# Nanobody design against a GNAT family acetyltransferase

The target is a GNAT family acetyltransferase from Eubacteriales, or possibly one domain of it. The site spans a helical surface rich in acidic residues and the strands beside it.

Target sequence: MIQNDDILNMNFYKKEKFTGSYQGMRYLIQKDQEEDAEDENVKHDIFRVTIWPGPYNFASTADDLKSSAVFPFTPEGKEQVVDWLNEQWSARRTEWPGR

Starting nanobody (VHH): QVQLQESGGGLVQPGGSLRLSCAASGFTLSDHTMYWVRQAPEKGLEWVSVIFGISGKTYYADSVKGRFTVSRDNAKNTLYLQMNSLKPEDAAQYYCAKNDPYSGTRAKLVRGQGTQVTVSS

Backbone model:
């Protein structure tokens, strides 16, 4: 399973994004801001995590193969990212190549 | 077409309880990670709770942990938020939400019209 320490610490994401993989599932984790759909001036920091079946990187993979989720940009939100990645891998096993 | 309709808001006293409902149509609720978020006047959008689609695992903001419970009834395609021990700072417009399909730019939350919760002393 993916561990919290496998996806680096909070300080890393203030400036960088992280691309990883787990048994055929590729993922990209980054800090971003989400705009309120009703008020574009309201923004908040989030983790944005995207997954797709390997072997290609984010830019070379068709968008309709990608799934995503957002979580608070906090240590607790990072734990939620880890749990979401593990759930997505285990529940959607047939979508991840190289099993 | 994807639709989310929140209901169950209202006026309560501090310490009171409310149960919010979110009726989903156009998609199967249990296939998606679902969120409760809230927005108070002059504040940003605050994450309240998450329930994972397949596992049903739940997460809560620290400010509501122990007081709020997210749940769902998959047969009714409905998401719930049980809110107990309500405080004035819980007053907000509450929305249920899901992620939009990835569009190649960034993930966005799709939400309904919301339901107002007012906590008055």
């Amino acid at each position: 399973m993916i561990q919290n320490d496998d996806i680096l610490n909070m300080n890393f994401y203030k400036k960088e994004k992280f691309t990883g993989s787990y048994q055929g599932m590729r993922y990209l984790i980054q800090k971003d801001q989400e705009e309120d759909a009703e008020d574009e001036n309201v923004k908040h920091d989030i983790f944005r995590v995207t997954i797709w079946p390997g072997p290609y990187n984010f830019a070379s993979t068709a968008d309709d193969l990608k799934s995503s989720a957002v979580f608070p940009f906090t240590p607790e939100g990072k734990e939620q990212v880890v749990d979401w990645l593990n759930e997505q891998w285990s529940a959607r096993r047939t979508e991840w190549p190289g099993r | 077409q994807v639709q989310l309709q929140e209901s169950g808001g209202g006026l309560v006293q501090p310490g009171g309880s409310l149960r919010l409902s979110c009726a989903a149509s156009g998609f199967t609720l249990s296939d998606h990670t679902m969120y409760w978020v809230r927005q108070a006047p002059e504040k940003g959008l605050e994450w309240v709770s998450v329930i994972f689609g397949i596992s049903g695992k739940t997460y809560y903001a620290d400010s509501v942990k122990g007081r709020f419970t997210v749940s769902r009834d998959n047969a009714k395609n409905t998401l719930y938020l049980q809110m107990n021990s309500l405080k004035p700072e819980d007053a907000a417009q509450y929305y249920c939400a899901k992620n939009d399909p990835y569009s190649g730019t960034r993930a966005k939350l799709v939400r309904g019209q919301g339901t107002q919760v007012t906590v008055s002393s």

All structures and changes in binding here come from computation, not experiment. Numbering runs sequentially along each chain rather than by an antibody scheme. Each step makes one swap in the nanobody and is compared with the baseline, the best design so far.

## CDR2 and the helical surface

Step 1, V50E, ranks worse. The valine only grazes target Q80, and the variant cannot be placed reliably. An added negative charge may be unwelcome near this acidic surface, but that is an inference.

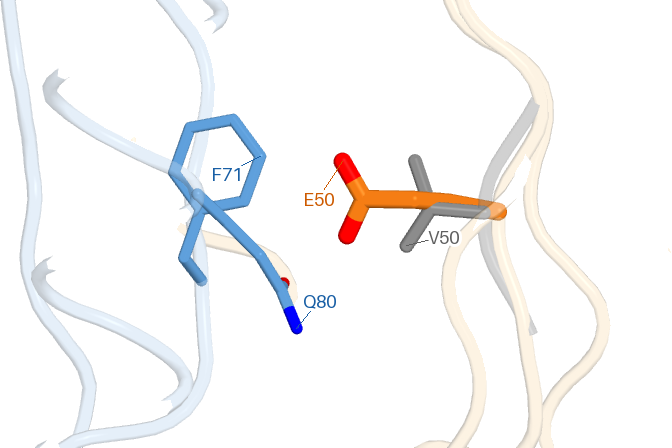
V50E laid onto the earlier pose, with the old side chain gray, the new one orange, and target F71 and Q80 blue. In every panel, a dashed line is a polar contact in that particular model; the text goes by what most predictions agree on, which may be fewer bonds.

Step 2 is I54M, and the ranking holds steady. Methionine rests against target E87 and A91 as isoleucine does, adding a backbone hydrogen bond to E87 without evident benefit.

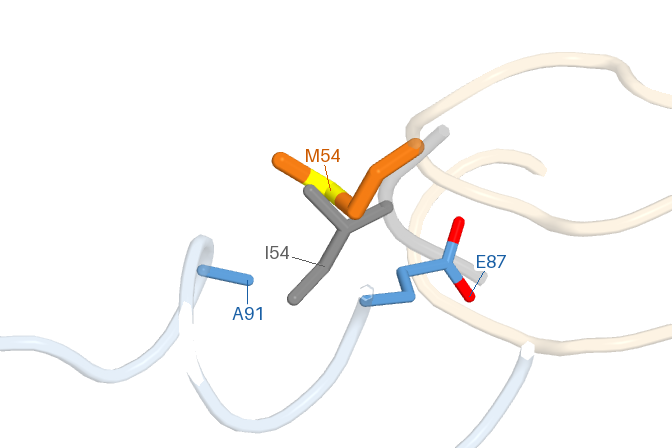
I54M beside target E87 and A91.

With Y59F in step 3, the modelled interaction gets weaker. Tyrosine lies against target Q80 and hydrogen bonds to D83. Phenylalanine lacks the hydroxyl, so lost polar bonding is a likely cause, though there is no trustworthy pose to confirm it.

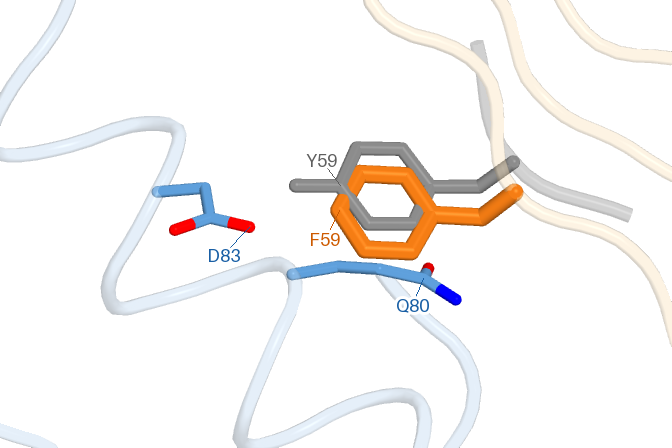
Y59F with target Q80 and D83.

Step 4, Y59Q, ranks about level with the baseline. Glutamine hydrogen bonds to target E79, Q80 and the E76 backbone, while binder T33 picks up target D83 and E87. Binder W47 and F52 lose some packing. Together, the two swaps suggest that hydrogen bonding matters more at position 59 than the ring does.

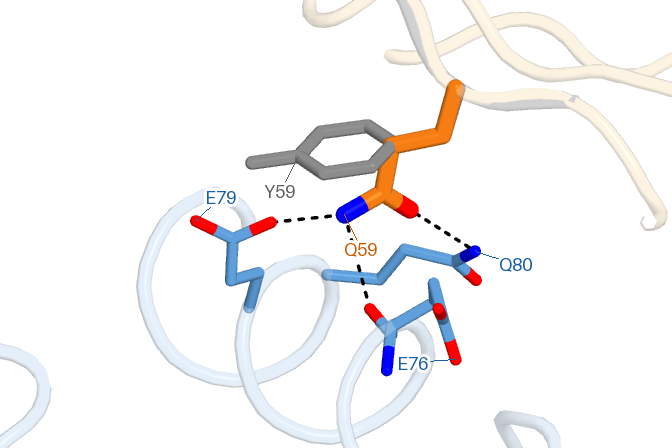
Y59Q with target E76, E79 and Q80, the old binder laid onto the new pose.

## CDR3 and the CDR2 tip

Y102V, step 5, makes no real difference. The tyrosine only brushes target K66 and valine finds no lasting partner, so little contact is at stake.

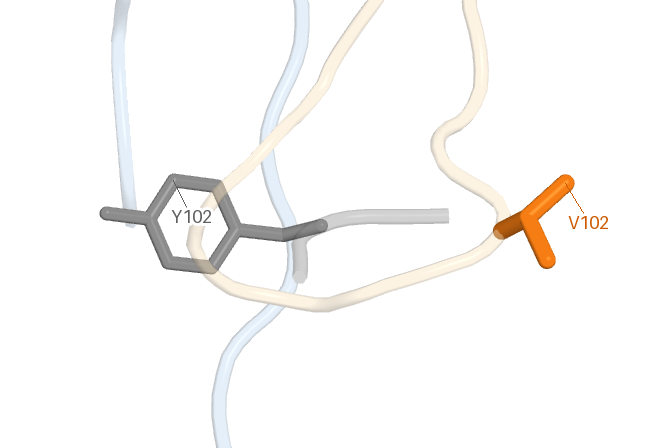
Y102V, the old binder laid onto the new pose, with no target residue close enough to draw.

In step 6, S55H leaves the ranking much the same. Serine hydrogen bonds to target E87 through both backbone and side chain. Histidine leans on E87 instead, perhaps compensating with its larger surface.

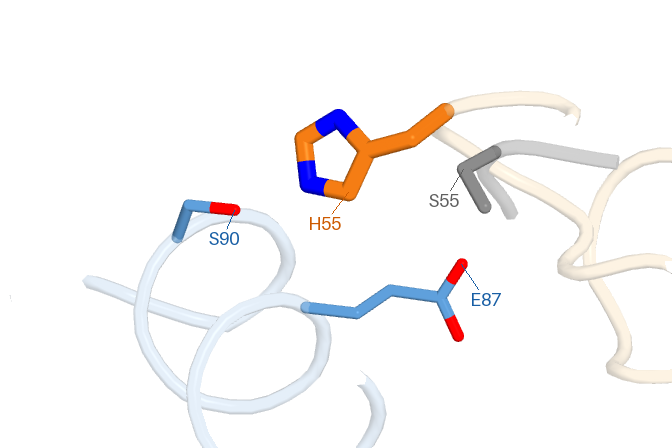
S55H near target E87 and S90.

Step 7 brings L109M, with no clear change. Leucine sits against target E34 and V70 and makes a backbone hydrogen bond to E34. Methionine hardly reaches either, which suggests these contacts contribute little.

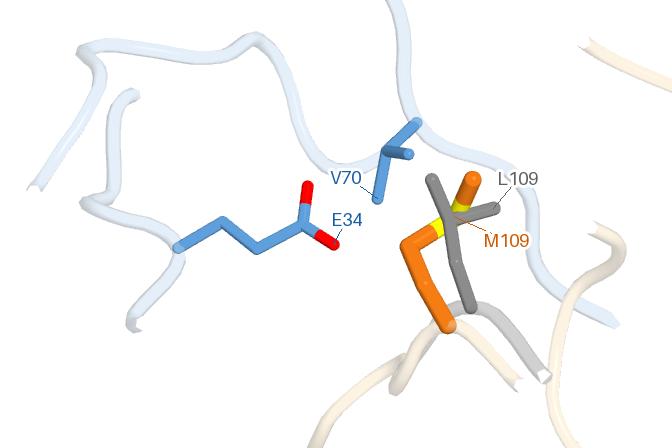
L109M with target E34 and V70.

T105E in step 8 ranks alongside the baseline. A glancing contact with target R48 becomes a backbone hydrogen bond, and binder N99 gains a hydrogen bond to target S68. The new acid forms no salt bridge with the arginine. The starting design remains the baseline.

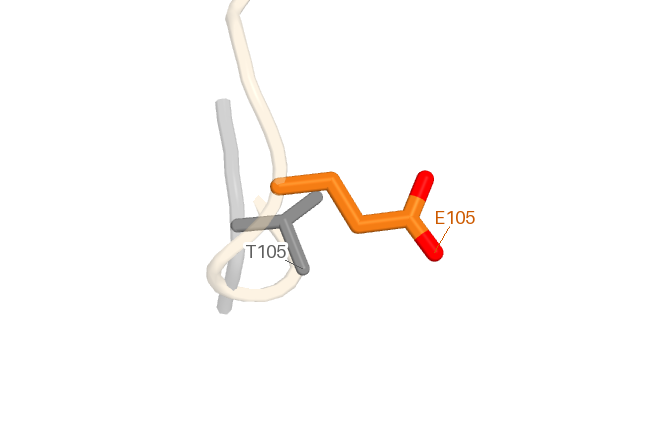
T105E, with no target residue within drawing range.

## CDR1 and neighbouring CDR2

Step 9, Y35I, ranks better and is carried forward. Tyrosine skims target A69 and V70, whereas isoleucine has no persistent target contact. The contacts do not explain the gain, though a smaller side chain might let nearby loops settle differently.

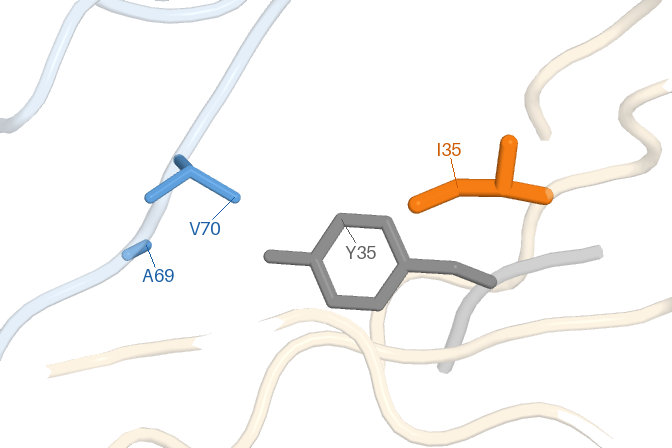
Y35I with target A69 and V70.

Adding H32D in step 10 leaves the modelled interaction about as strong, so it is not kept. Neither histidine nor aspartate holds a steady contact with the target.

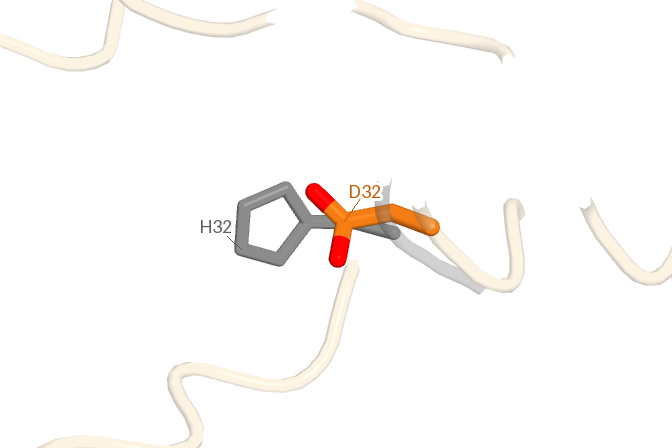
H32D, with no target residue near enough to show.

At step 11, I54L has little effect on rank. Leucine keeps the packing against target E87 and A91 but lacks the backbone hydrogen bond to E87 that isoleucine makes in this baseline. As with methionine, a hydrophobic side chain of similar size seems sufficient.

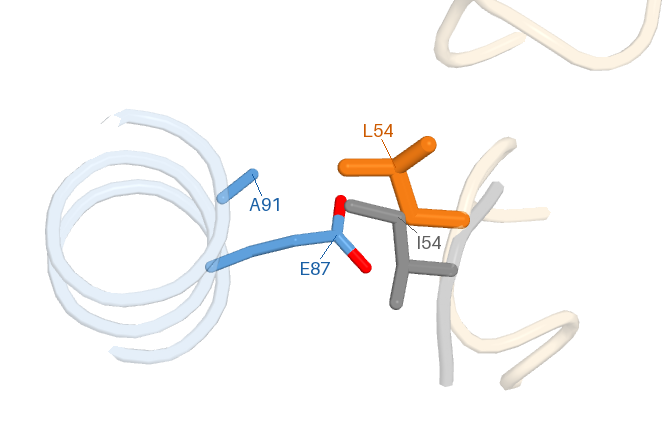
I54L beside target E87 and A91.

## CDR3 along the strands, and CDR1

Step 12, R106K, is effectively a tie. Both basic side chains only just reach target R48 and S68. Binder F52 gains contact with target F71, and binder L109 a backbone hydrogen bond to target E34, without moving the ranking.

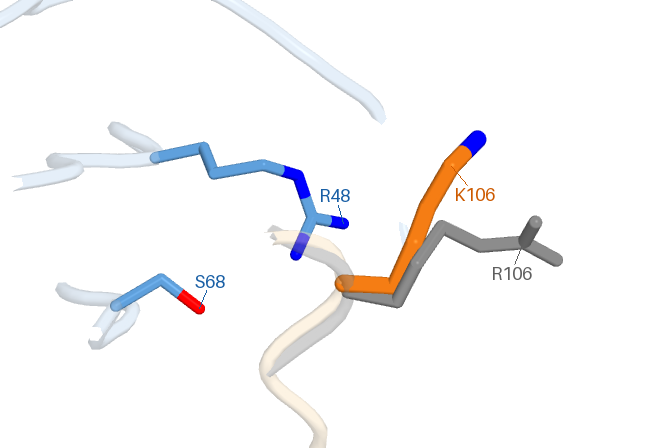
R106K with target R48 and S68.

With Y102N in step 13, the ranking again stays put. Tyrosine's faint contact with target S67 disappears, and asparagine makes no stable replacement. Like valine earlier, it suggests a tolerant position in these baselines.

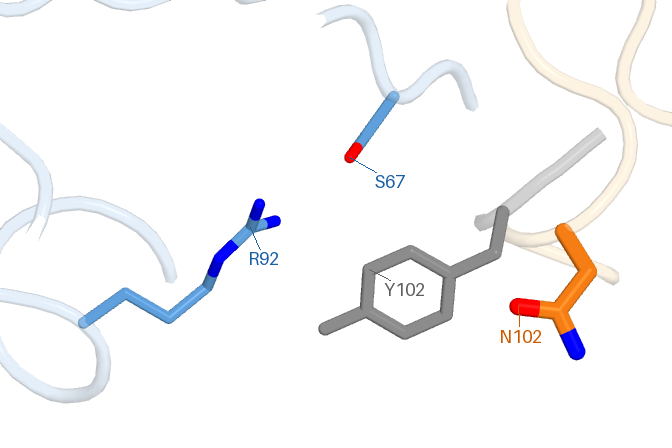
Y102N near target S67 and R92.

Step 14 is P101T, and the modelled interaction gets far stronger. Proline's backbone hydrogen bond to target S67 gives way to a backbone-to-backbone bond between threonine and target S68. Binder N99 now pairs its backbone with that of target V70, and binder D100 takes over its packing against target A69. Binder T105 gains a backbone hydrogen bond to target R48, while binder L109 loses its packing with target V70.

Proline has no amide hydrogen to donate and restricts backbone shape. Replacing it plausibly frees CDR3 to lie along the target strand, although this swap cannot separate losing proline from gaining threonine. The baseline becomes Y35I+P101T.

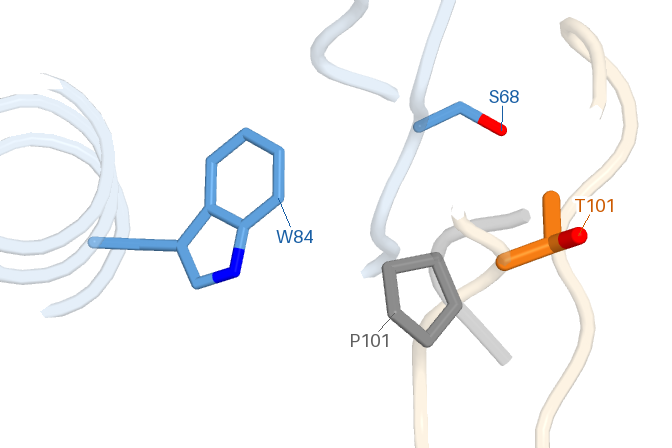
P101T with target S68 and W84.

Step 15 repeats H32D, which now ranks better and joins the baseline. Binder position 32 still has no steady target contact, but contacts elsewhere rearrange. Binder T101 adds a hydrogen bond to the target S68 backbone, and binder W47 and N99 settle against target V70 and A69, respectively. Backbone pairings of binder N99 with target V70 and binder G104 with target K66 disappear, as does binder D100's contact with target A69.

The benefit looks indirect, and these trades do not clearly explain it. Since the same swap is neutral before P101T, its value appears to depend on the altered CDR3.

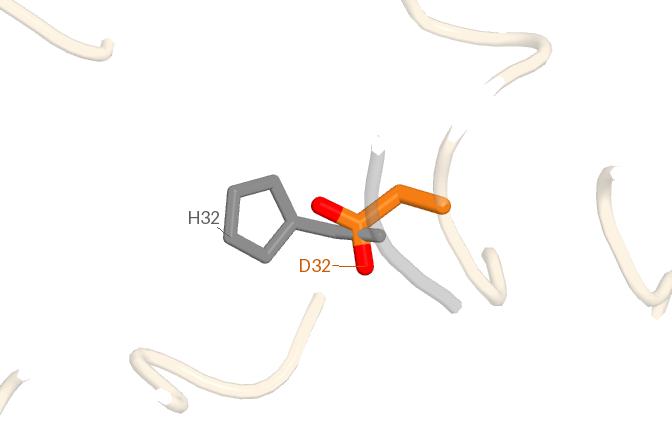
H32D, with no target residue close enough to appear.

## Loop contacts with helix and strand

F52Y, step 16, ranks worse. Phenylalanine nestles among target Q80, D83, W84 and E87. Tyrosine keeps the packing with D83, W84 and E87 and hydrogen bonds to the Q80 backbone, but binder Y59 loses its bond to target D83. Accommodating the extra hydroxyl may cost more than its new bond returns.

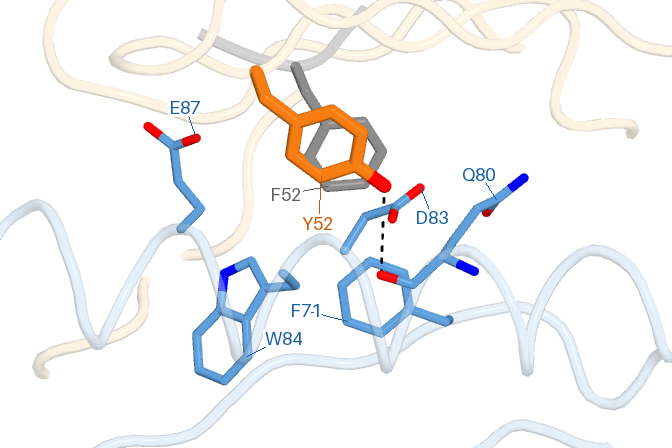
F52Y among target F71, Q80, D83, W84 and E87.

In step 17, A107D makes the modelled interaction much weaker. Alanine fits against target S68 and makes backbone hydrogen bonds to target R48 and S68, none of which aspartate retains.

The disturbance spreads through CDR3: binder T101 leaves target W84, binder T105 leaves target F58, and binder G104 trades backbone pairing with target S68 for D63. New contacts between binder D100 and target W84 do not compensate. A larger, charged side chain probably cannot fit so close to the strand.

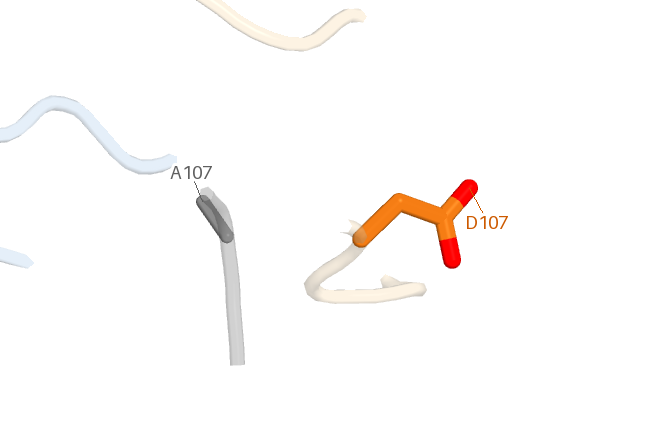
A107D, the old binder laid onto the new pose, with no target residue in drawing range.

Step 18, K57D, ranks far worse. Lysine lies against target D83 and forms a salt bridge with it, whereas aspartate puts a negative charge beside that same acid. The pose shifts and binder S55 loses a hydrogen bond to target E87. Turning attraction into repulsion is the likely cause.

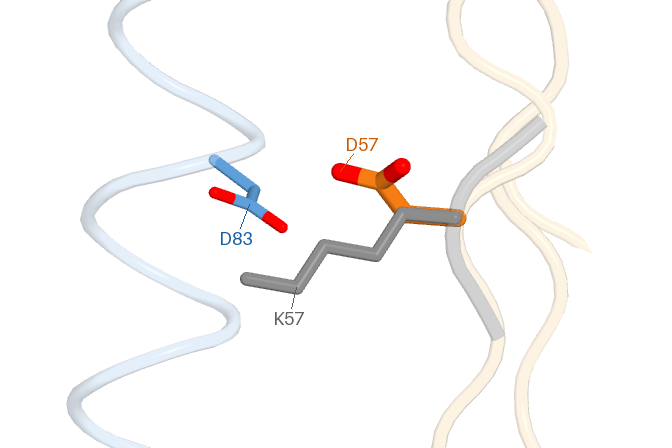
K57D beside target D83.

## The whole interface

The best design is H32D+Y35I+P101T. It ranks far better than the start, and its interface is predicted with confidence.

Final nanobody: QVQLQESGGGLVQPGGSLRLSCAASGFTLSDDTMIWVRQAPEKGLEWVSVIFGISGKTYYADSVKGRFTVSRDNAKNTLYLQMNSLKPEDAAQYYCAKNDTYSGTRAKLVRGQGTQVTVSS

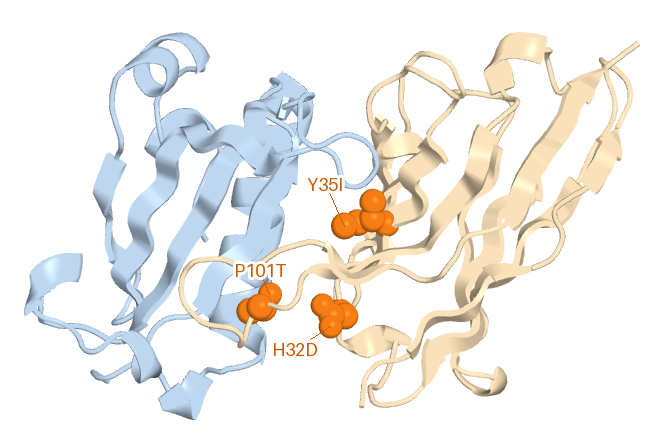
The final complex, with the target pale blue, the binder pale orange, and side chains that differ from the start as orange spheres.

On the helical surface, the predictions favor a positive charge at binder position 57 facing target D83, phenylalanine over tyrosine at binder 52, and a side chain able to hydrogen bond at binder 59. Binder 54 accepts isoleucine, leucine or methionine against target E87 and A91. In the binder framework, W47 covers target V70, F71 and P72, although no swap tests it.

Along the strand, they favor a CDR3 whose backbone can hydrogen bond around target S68, with threonine at binder 101 and a small alanine at 107. Binder I35 and D32 seem to help indirectly, the latter only once T101 is present. Binder 102, 105 and 106 tolerate swaps before P101T but engage the target more closely in the final model, so that freedom may not carry over.

In the binder, the predictions argue against proline at 101, adding a hydroxyl to F52, removing the one on Y59, and placing acidic side chains at 50, 57 or 107.